# Mutations in a minibinder against a Thermaceae class I glutamine amidotransferase

The binder covers a surface of loops and neighbouring strands on a class I glutamine amidotransferase from Thermaceae, where aromatic side chains and prolines lie beside charged residues. The binder is a helical protein of 75 residues.

Target sequence: MKLAVLVCDEPPPGLSGIAGDYPAMFERLLGQALTPFDVRAGQYPAQVEDFQGYLITGSRASVYDPLPWIPPLEDFVRAVAASPSKLVGICFGHQMIGQALGGRVERWPLGWGVGIHRFSVYRRAPWMEPFLEEFRLILSCQDQITELPPGAVVLGGSAFSPHALIQIGPNVLGMQPHPEFPKAFAEALLEQRRHLVGEERYAEARASLALEPSAKEVAGWIRNFLATGPS

Starting binder sequence: SDPEDVAIEQPIVNELEEPMWKVLRELEAALASGAPDDVIQELKKQARAFIKVAKSMKRPQFNEVIEQQEEAIAQ

The predicted pose of the binder on its target:
Amino acid sequence: MKLAVLVCDEPPPGLSGIAGDYPAMFERLLGQALTPFDVRAGQYPAQVEDFQGYLITGSRASVYDPLPWIPPLEDFVRAVAASPSKLVGICFGHQMIGQALGGRVERWPLGWGVGIHRFSVYRRAPWMEPFLEEFRLILSCQDQITELPPGAVVLGGSAFSPHALIQIGPNVLGMQPHPEFPKAFAEALLEQRRHLVGEERYAEARASLALEPSAKEVAGWIRNFLATGPS
Amino acid sequence: SDPEDVAIEQPIVNELEEPMWKVLRELEAALASGAPDDVIQELKKQARAFIKVAKSMKRPQFNEVIEQQEEAIAQ
Repeated sequence: MKLAVLVCDEPPPGLSGIAGDYPAMFERLLGQALTPFDVRAGQYPAQVEDFQGYLITGSRASVYDPLPWIPPLEDFVRAVAASPSKLVGICFGHQMIGQALGGRVERWPLGWGVGIHRFSVYRRAPWMEPFLEEFRLILSCQDQITELPPGAVVLGGSAFSPHALIQIGPNVLGMQPHPEFPKAFAEALLEQRRHLVGEERYAEARASLALEPSAKEVAGWIRNFLATGPS
Repeated sequence: SDPEDVAIEQPIVNELEEPMWKVLRELEAALASGAPDDVIQELKKQARAFIKVAKSMKRPQFNEVIEQQEEAIAQ
């Protein structure tokens, strides 16, 4: 399968040595090579049809920031969504899907999502093999999709992230948490942000690192979703 | 909605409702005390975010807190 990754950021200073860059984390997660396009530099494939699937990385940016690379990325998301190609957005990428397709993203009133969180599956999809009633993944976010785009189905979430796992039509998947972050990277990122997160949230997130992320199972879900034929 | 999906969501609905009532009480107190406009506008922004998420869940349990939040925002 020919897959691209739309690169929306790089790891914070000092953290690249832990797990490489975001394309490398997704390549390890999915077990295959990805062709990177740095959308911050205006890099895109010549045509949507050049790739069967697209992943969108996280970013320290917010989708509502007045950054010149965001409107072209919104246009590209809409083009992929209207095509046979598959689209998977993670964290910022999940929110970008929400905003581009007619939803809304806002600073979440409950504050920082950090550490390992538990999510319930509200609705099973065929690509959720193996099936889990509950899955655990790393959050690293301040924003959430508050208004769903038309046609979105919420497949899972938590009280902190009620829209954490959404599907739009047959070809668009978004998830707020990070299946691609190894625990060591999440821990390092949490330590860098301790003063921003606050001591109570930091302690909760720190304690949560005793949990094991469901990253292997969710990687299987993403691979299955990407491999689903056109309907 | 499927009754099984409703049962799975119920603990999430219960946990989300509590902060909705909290932000409503904070907004009402700020309005009553004449707090600075930027404090009031931030609380209104938080309430609007909760309303949008709660409406997407389509659960009658949220109806009262949504109505009261919308009323307070309009002040």

All structures and effects on binding described here come from computation, not experiment. Each candidate is built from, and compared with, the best design so far. Mutated residues always belong to the binder, and their contact partners to the target.

## The surfaces around target Trp108 and Tyr122

The first candidate has leucine in place of Phe50 and lysine in place of Val53, both in helix 2. Phe50 rests against target Trp108, Pro109 and Leu110, and Val53 against Trp108, Thr146, Pro162 and His163. Predicted affinity falls sharply. No reliable complex emerges; burying a charge and losing an aromatic ring could both contribute.

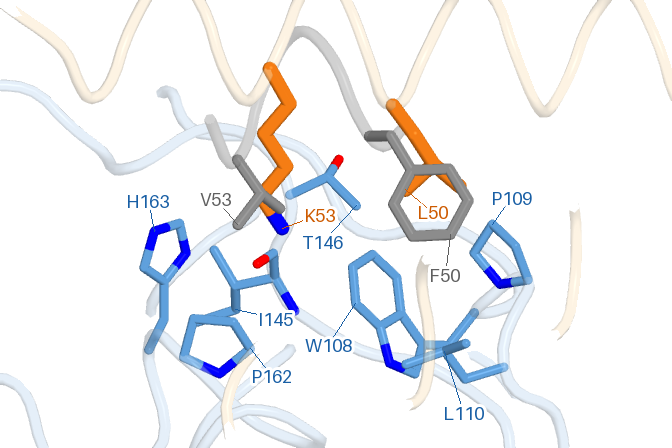
Lysine in place of Val53 and leucine in place of Phe50, overlaid on the earlier pose near target Trp108 and Pro162, with old side chains gray, new ones orange and target residues blue. Dashes in these pictures mark polar contacts in a single prediction; the text follows the consensus of the predictions, so the two can differ.

Next, isoleucine in place of Leu16, which touches target Trp108 from helix 1, accompanies histidine in place of Phe50, against the same loop. Predicted binding is reduced. The binder's placement becomes uncertain, perhaps because histidine is too polar or isoleucine suits the helix less well.

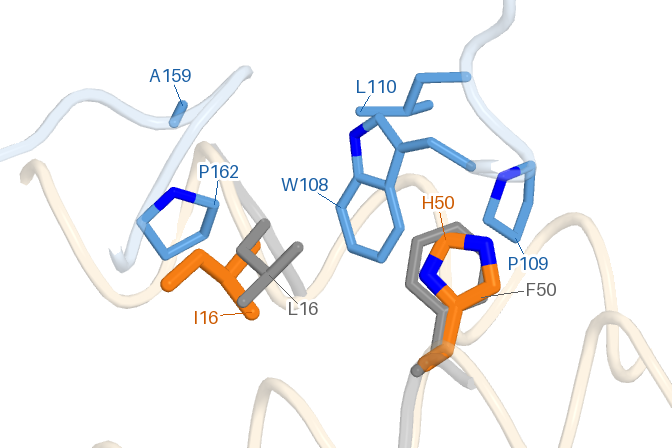
Histidine in place of Phe50 and isoleucine in place of Leu16, overlaid on the earlier pose near target Trp108, Pro109 and Leu110.

Threonine in place of Ile12 alters a helix 1 residue that contacts target Tyr122, Ser158 and Ala159. The result is a large predicted loss. No dependable pose remains, and a smaller, polar side chain probably covers this patch poorly.

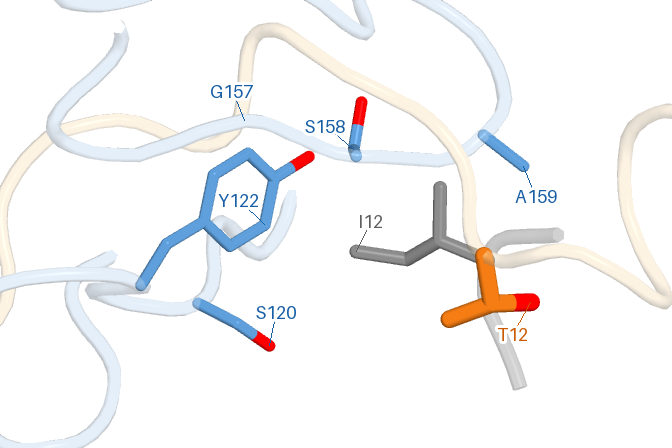
Threonine in place of Ile12, overlaid on the earlier pose near target Tyr122, Ser158 and Ala159.

Another candidate combines histidine in place of Ile8, which lies against target Tyr122, with serine in place of Ala49, which meets Pro109. The pair is predicted to weaken binding greatly. Both make a nonpolar contact more polar, a plausible cause, though the complex cannot be modelled reliably.

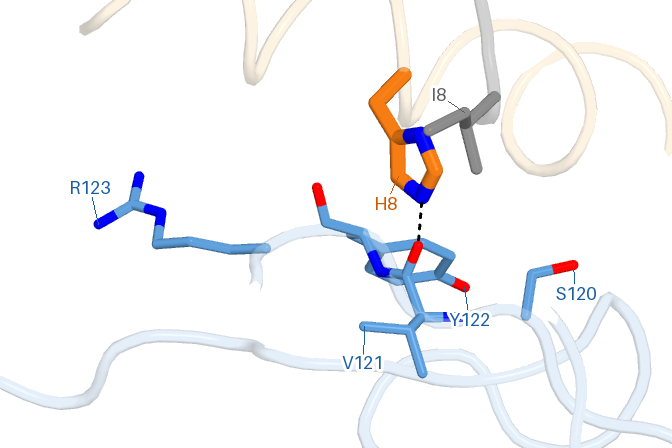
Histidine in place of Ile8, near target Tyr122 and Arg123.

Valine in place of Ile12 shortens the side chain facing target Tyr122, Ser158 and Ala159. Predicted affinity falls, although less than with threonine. The pose is again uncertain, but the comparison suggests that both size and hydrophobicity matter here.

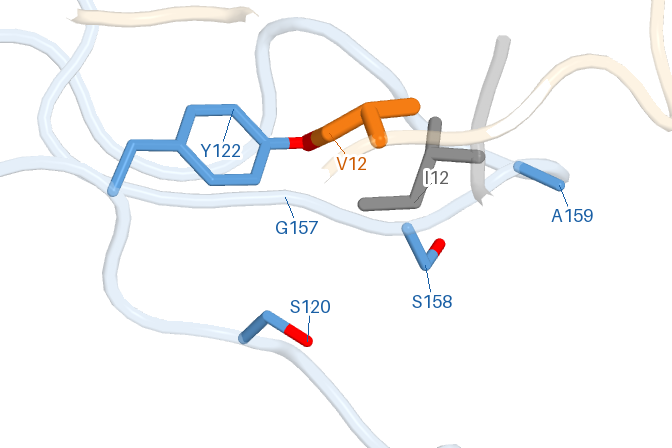
Valine in place of Ile12, near target Tyr122, Ser158 and Ala159.

Aspartate in place of Glu9 and tyrosine in place of Ala49 change residues touching target Tyr122 and Pro109, respectively. Predicted binding is greatly reduced, with no convincing arrangement of the two proteins. Aspartate may be too short, or tyrosine too bulky.

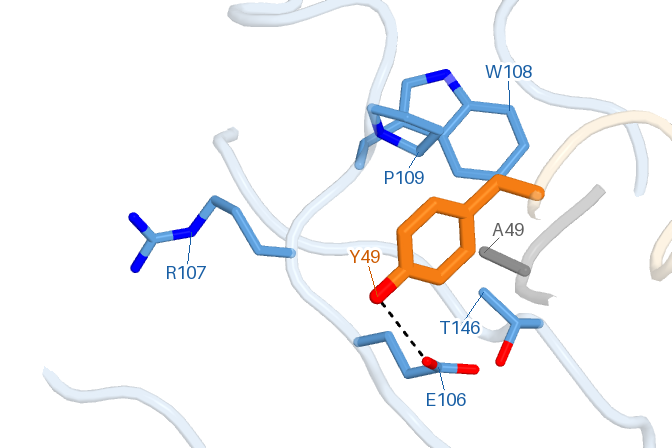
Tyrosine in place of Ala49, near target Trp108, Pro109 and Thr146.

## Helix 3 and the contact face of helix 2

Arginine in place of Glu67 reverses a charge in helix 3, at a position with no lasting target contact. Predicted affinity rises, and the mutation is carried forward. Arginine makes no persistent contact either, so the contacts do not explain the gain.

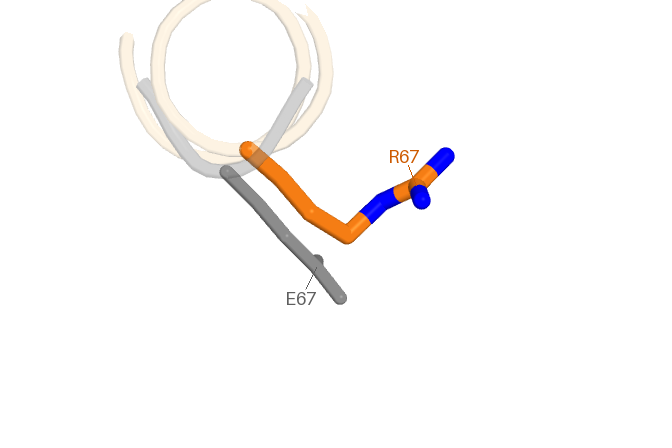
Arginine in place of Glu67, with no target residue near enough to draw.

In helix 2, arginine in place of Ala49 puts a long, charged side chain where a methyl group meets target Pro109. This is predicted to be very harmful. The binder cannot be placed with confidence, possibly because arginine does not fit so close to the loop.

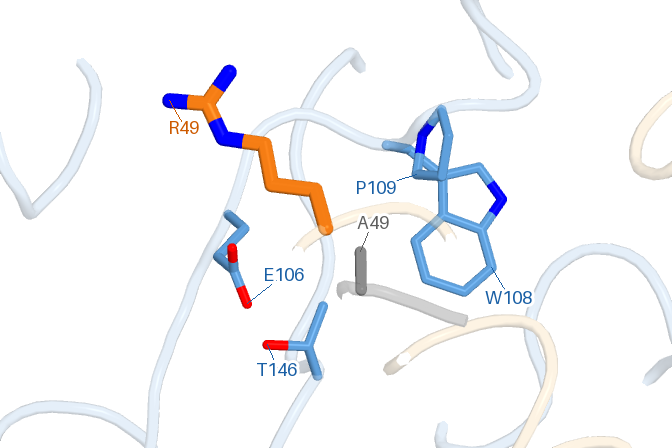
Arginine in place of Ala49, near target Glu106, Trp108 and Pro109.

Aspartate in place of Glu9, beside target Tyr122, is now paired with methionine in place of Phe50, against the Trp108 loop. A large predicted loss follows, without a trustworthy pose. Aspartate's poor fit to helices or the loss of the flat ring could be responsible.

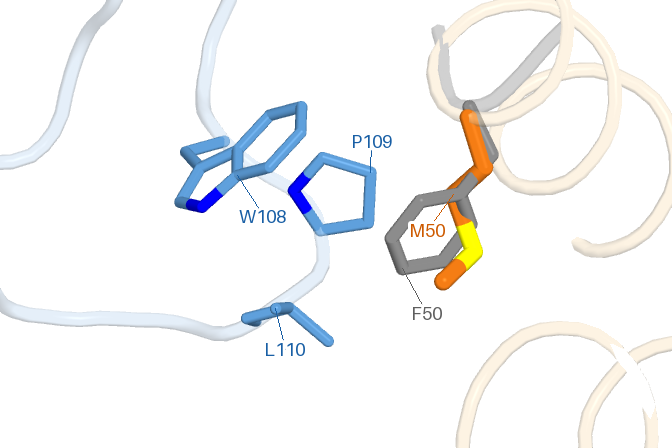
Methionine in place of Phe50, near target Trp108, Pro109 and Leu110.

Arginine in place of Lys52 alters a residue that forms a salt bridge with target Glu106 and touches Thr146 and the like-charged Arg104. Predicted binding is greatly improved, and this becomes the best design so far. Arginine keeps the same partners, so the contacts alone give no explanation; its broad guanidinium group may pair better with Glu106.

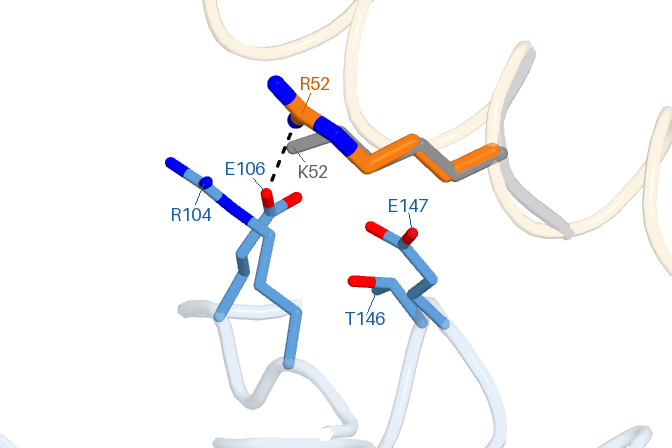
Arginine in place of Lys52, near target Arg104, Glu106 and Thr146.

## Around target Arg123, Pro162 and the Trp108 loop

The next candidate has methionine in place of Asp5, which forms a salt bridge with target Arg123, and serine in place of Met57, which grazes Pro162. Predicted affinity falls steeply. Neither new residue holds a contact, and the binder shifts, separating its Glu9 from target Tyr122 and its Ile12 from Ser158 and Ala159. One or both original residues may help steady the pose.

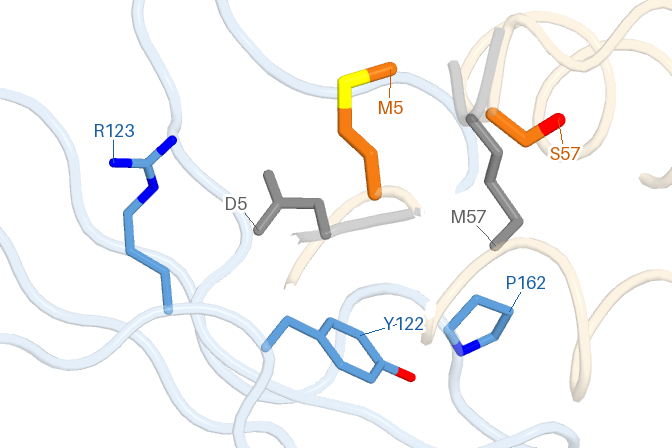
Methionine in place of Asp5 and serine in place of Met57, with target Tyr122, Arg123 and Pro162.

Phenylalanine in place of Leu16 enlarges a residue that now only brushes target Trp108, Ala159 and Pro162. Predicted binding is essentially unchanged, and leucine stays. The ring meets Trp108 and Pro162, and binder Met57 also settles against Pro162. Losses elsewhere may offset this: binder Asp5 gives up its salt bridge, Glu9 its contact with Tyr122, and Arg52 its close packing with Glu106.

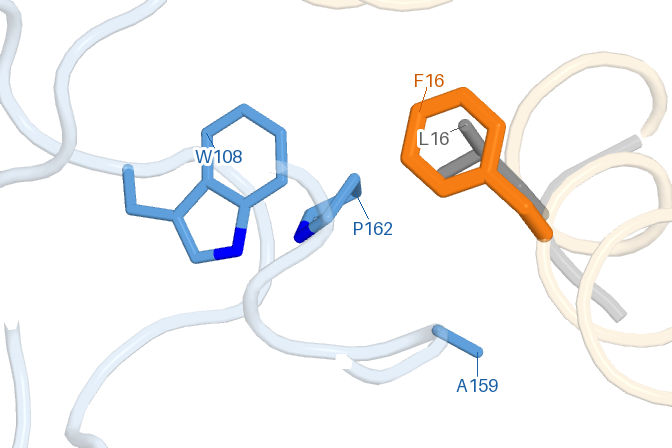
Phenylalanine in place of Leu16, near target Trp108, Ala159 and Pro162.

Glutamine in place of Glu9, which touches target Tyr122, comes with arginine in place of Lys45, a helix 2 residue without a regular partner. Together they give a predicted gain, and both are kept. Gln9 still meets Tyr122, while Arg45 forms a hydrogen bond to the backbone of target Arg107. Either this bond or the removal of the charge at position 9 could help.

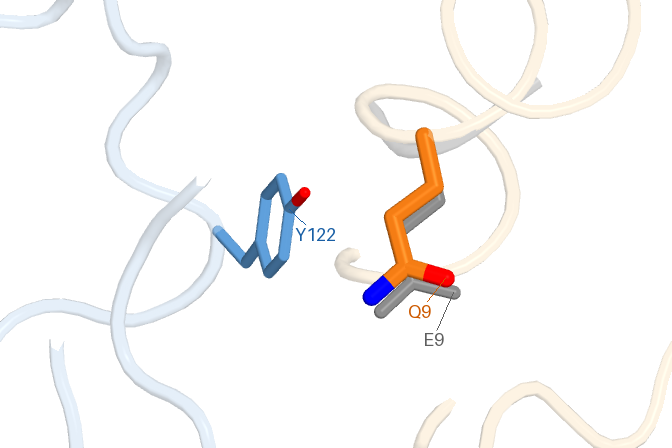
Glutamine in place of Glu9, beside target Tyr122.

Aspartate in place of Glu15 shortens a residue touching target Ala159, while asparagine in place of Phe50 changes the contact with Trp108, Pro109 and Leu110. The combination is predicted to weaken binding severely. No credible pose results; these short, polar side chains probably offer less packing surface and less support for their helices.

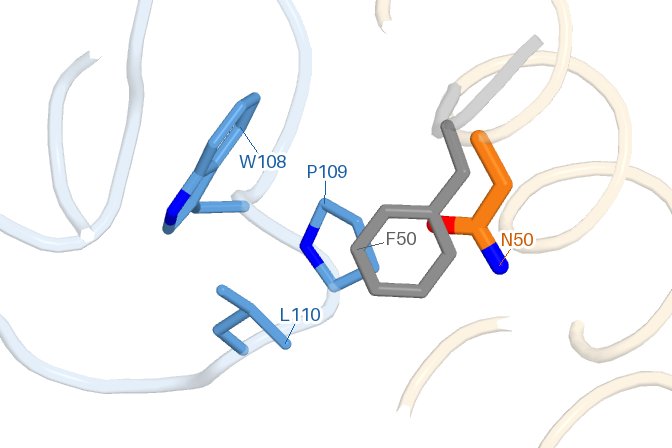
Asparagine in place of Phe50, near target Trp108, Pro109 and Leu110.

Leucine in place of Asp5, which now rests on target Tyr122, is combined with methionine in place of Ala49, beside Pro109. Predicted affinity falls. Leu5 retains Tyr122, and Met49 reaches Glu106, Trp108, Pro109 and Thr146. However, binder Arg45 loses its hydrogen bond, Phe50 its contact with Trp108, and Arg52 its packing against Glu106, suggesting that methionine crowds out its neighbours.

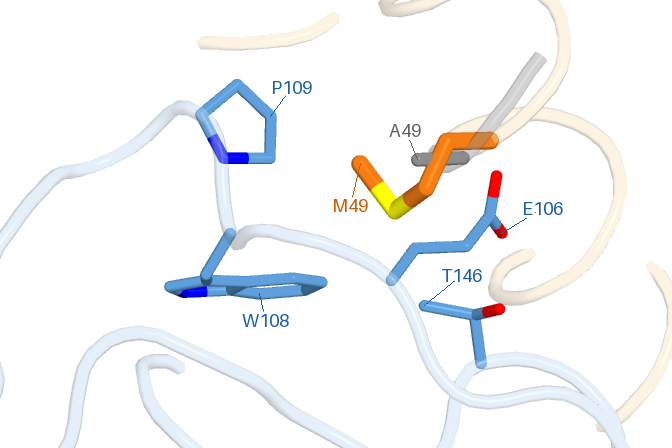
Methionine in place of Ala49, near target Glu106, Trp108, Pro109 and Thr146.

Valine in place of Asp5, against target Tyr122, is combined with phenylalanine in place of Met57, which scarcely reaches Pro162. The pair is predicted to strengthen binding, and both are retained. Val5 contacts Tyr122 and Arg123, and Phe57 lies against Pro162. Added nonpolar packing at either site may account for the gain.

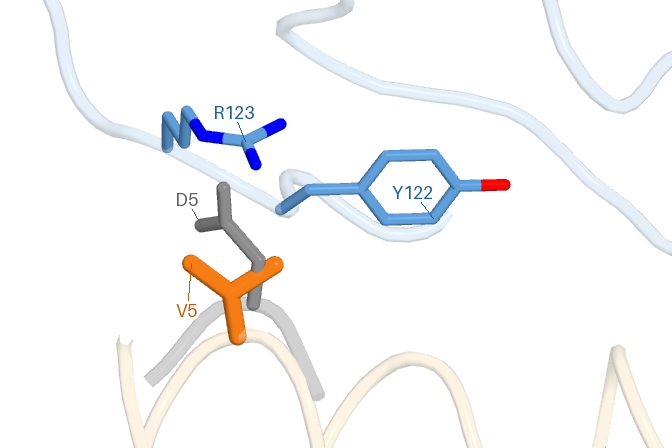
Valine in place of Asp5, near target Tyr122 and Arg123.

## The whole interface

The best design overall carries Val5, Gln9, Arg45, Arg52, Phe57 and Arg67. Its predicted binding is greatly improved over the start, and its interface is modelled with confidence.

Final binder sequence: SDPEVVAIQQPIVNELEEPMWKVLRELEAALASGAPDDVIQELKRQARAFIRVAKSFKRPQFNEVIRQQEEAIAQ

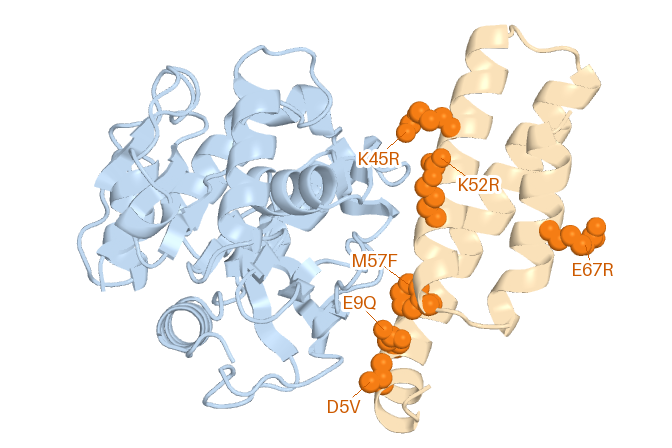
The final complex, with the target pale blue, the binder pale orange and side chains that differ from the start as orange spheres.

In helix 1, the predictions favor a full-sized hydrophobic side chain at position 12, with isoleucine preferred to valine or threonine against target Tyr122, Ser158 and Ala159. In helix 2, they favor arginine at position 52 beside target Glu106 and a small alanine at 49 against Pro109. Single mutations support these choices, as well as Arg67 away from the interface.

Evidence from paired mutations is less specific. It favors nonpolar Ile8, Phe50 and Val53 in the binder against the target's aromatic residues, Gln9 together with the hydrogen bond donor Arg45, and Val5 together with aromatic Phe57. The predictions argue against bulk at binder position 49, smaller or polar side chains at 12 and, more tentatively, aspartate at 9, charge at 53 and replacement of Phe50.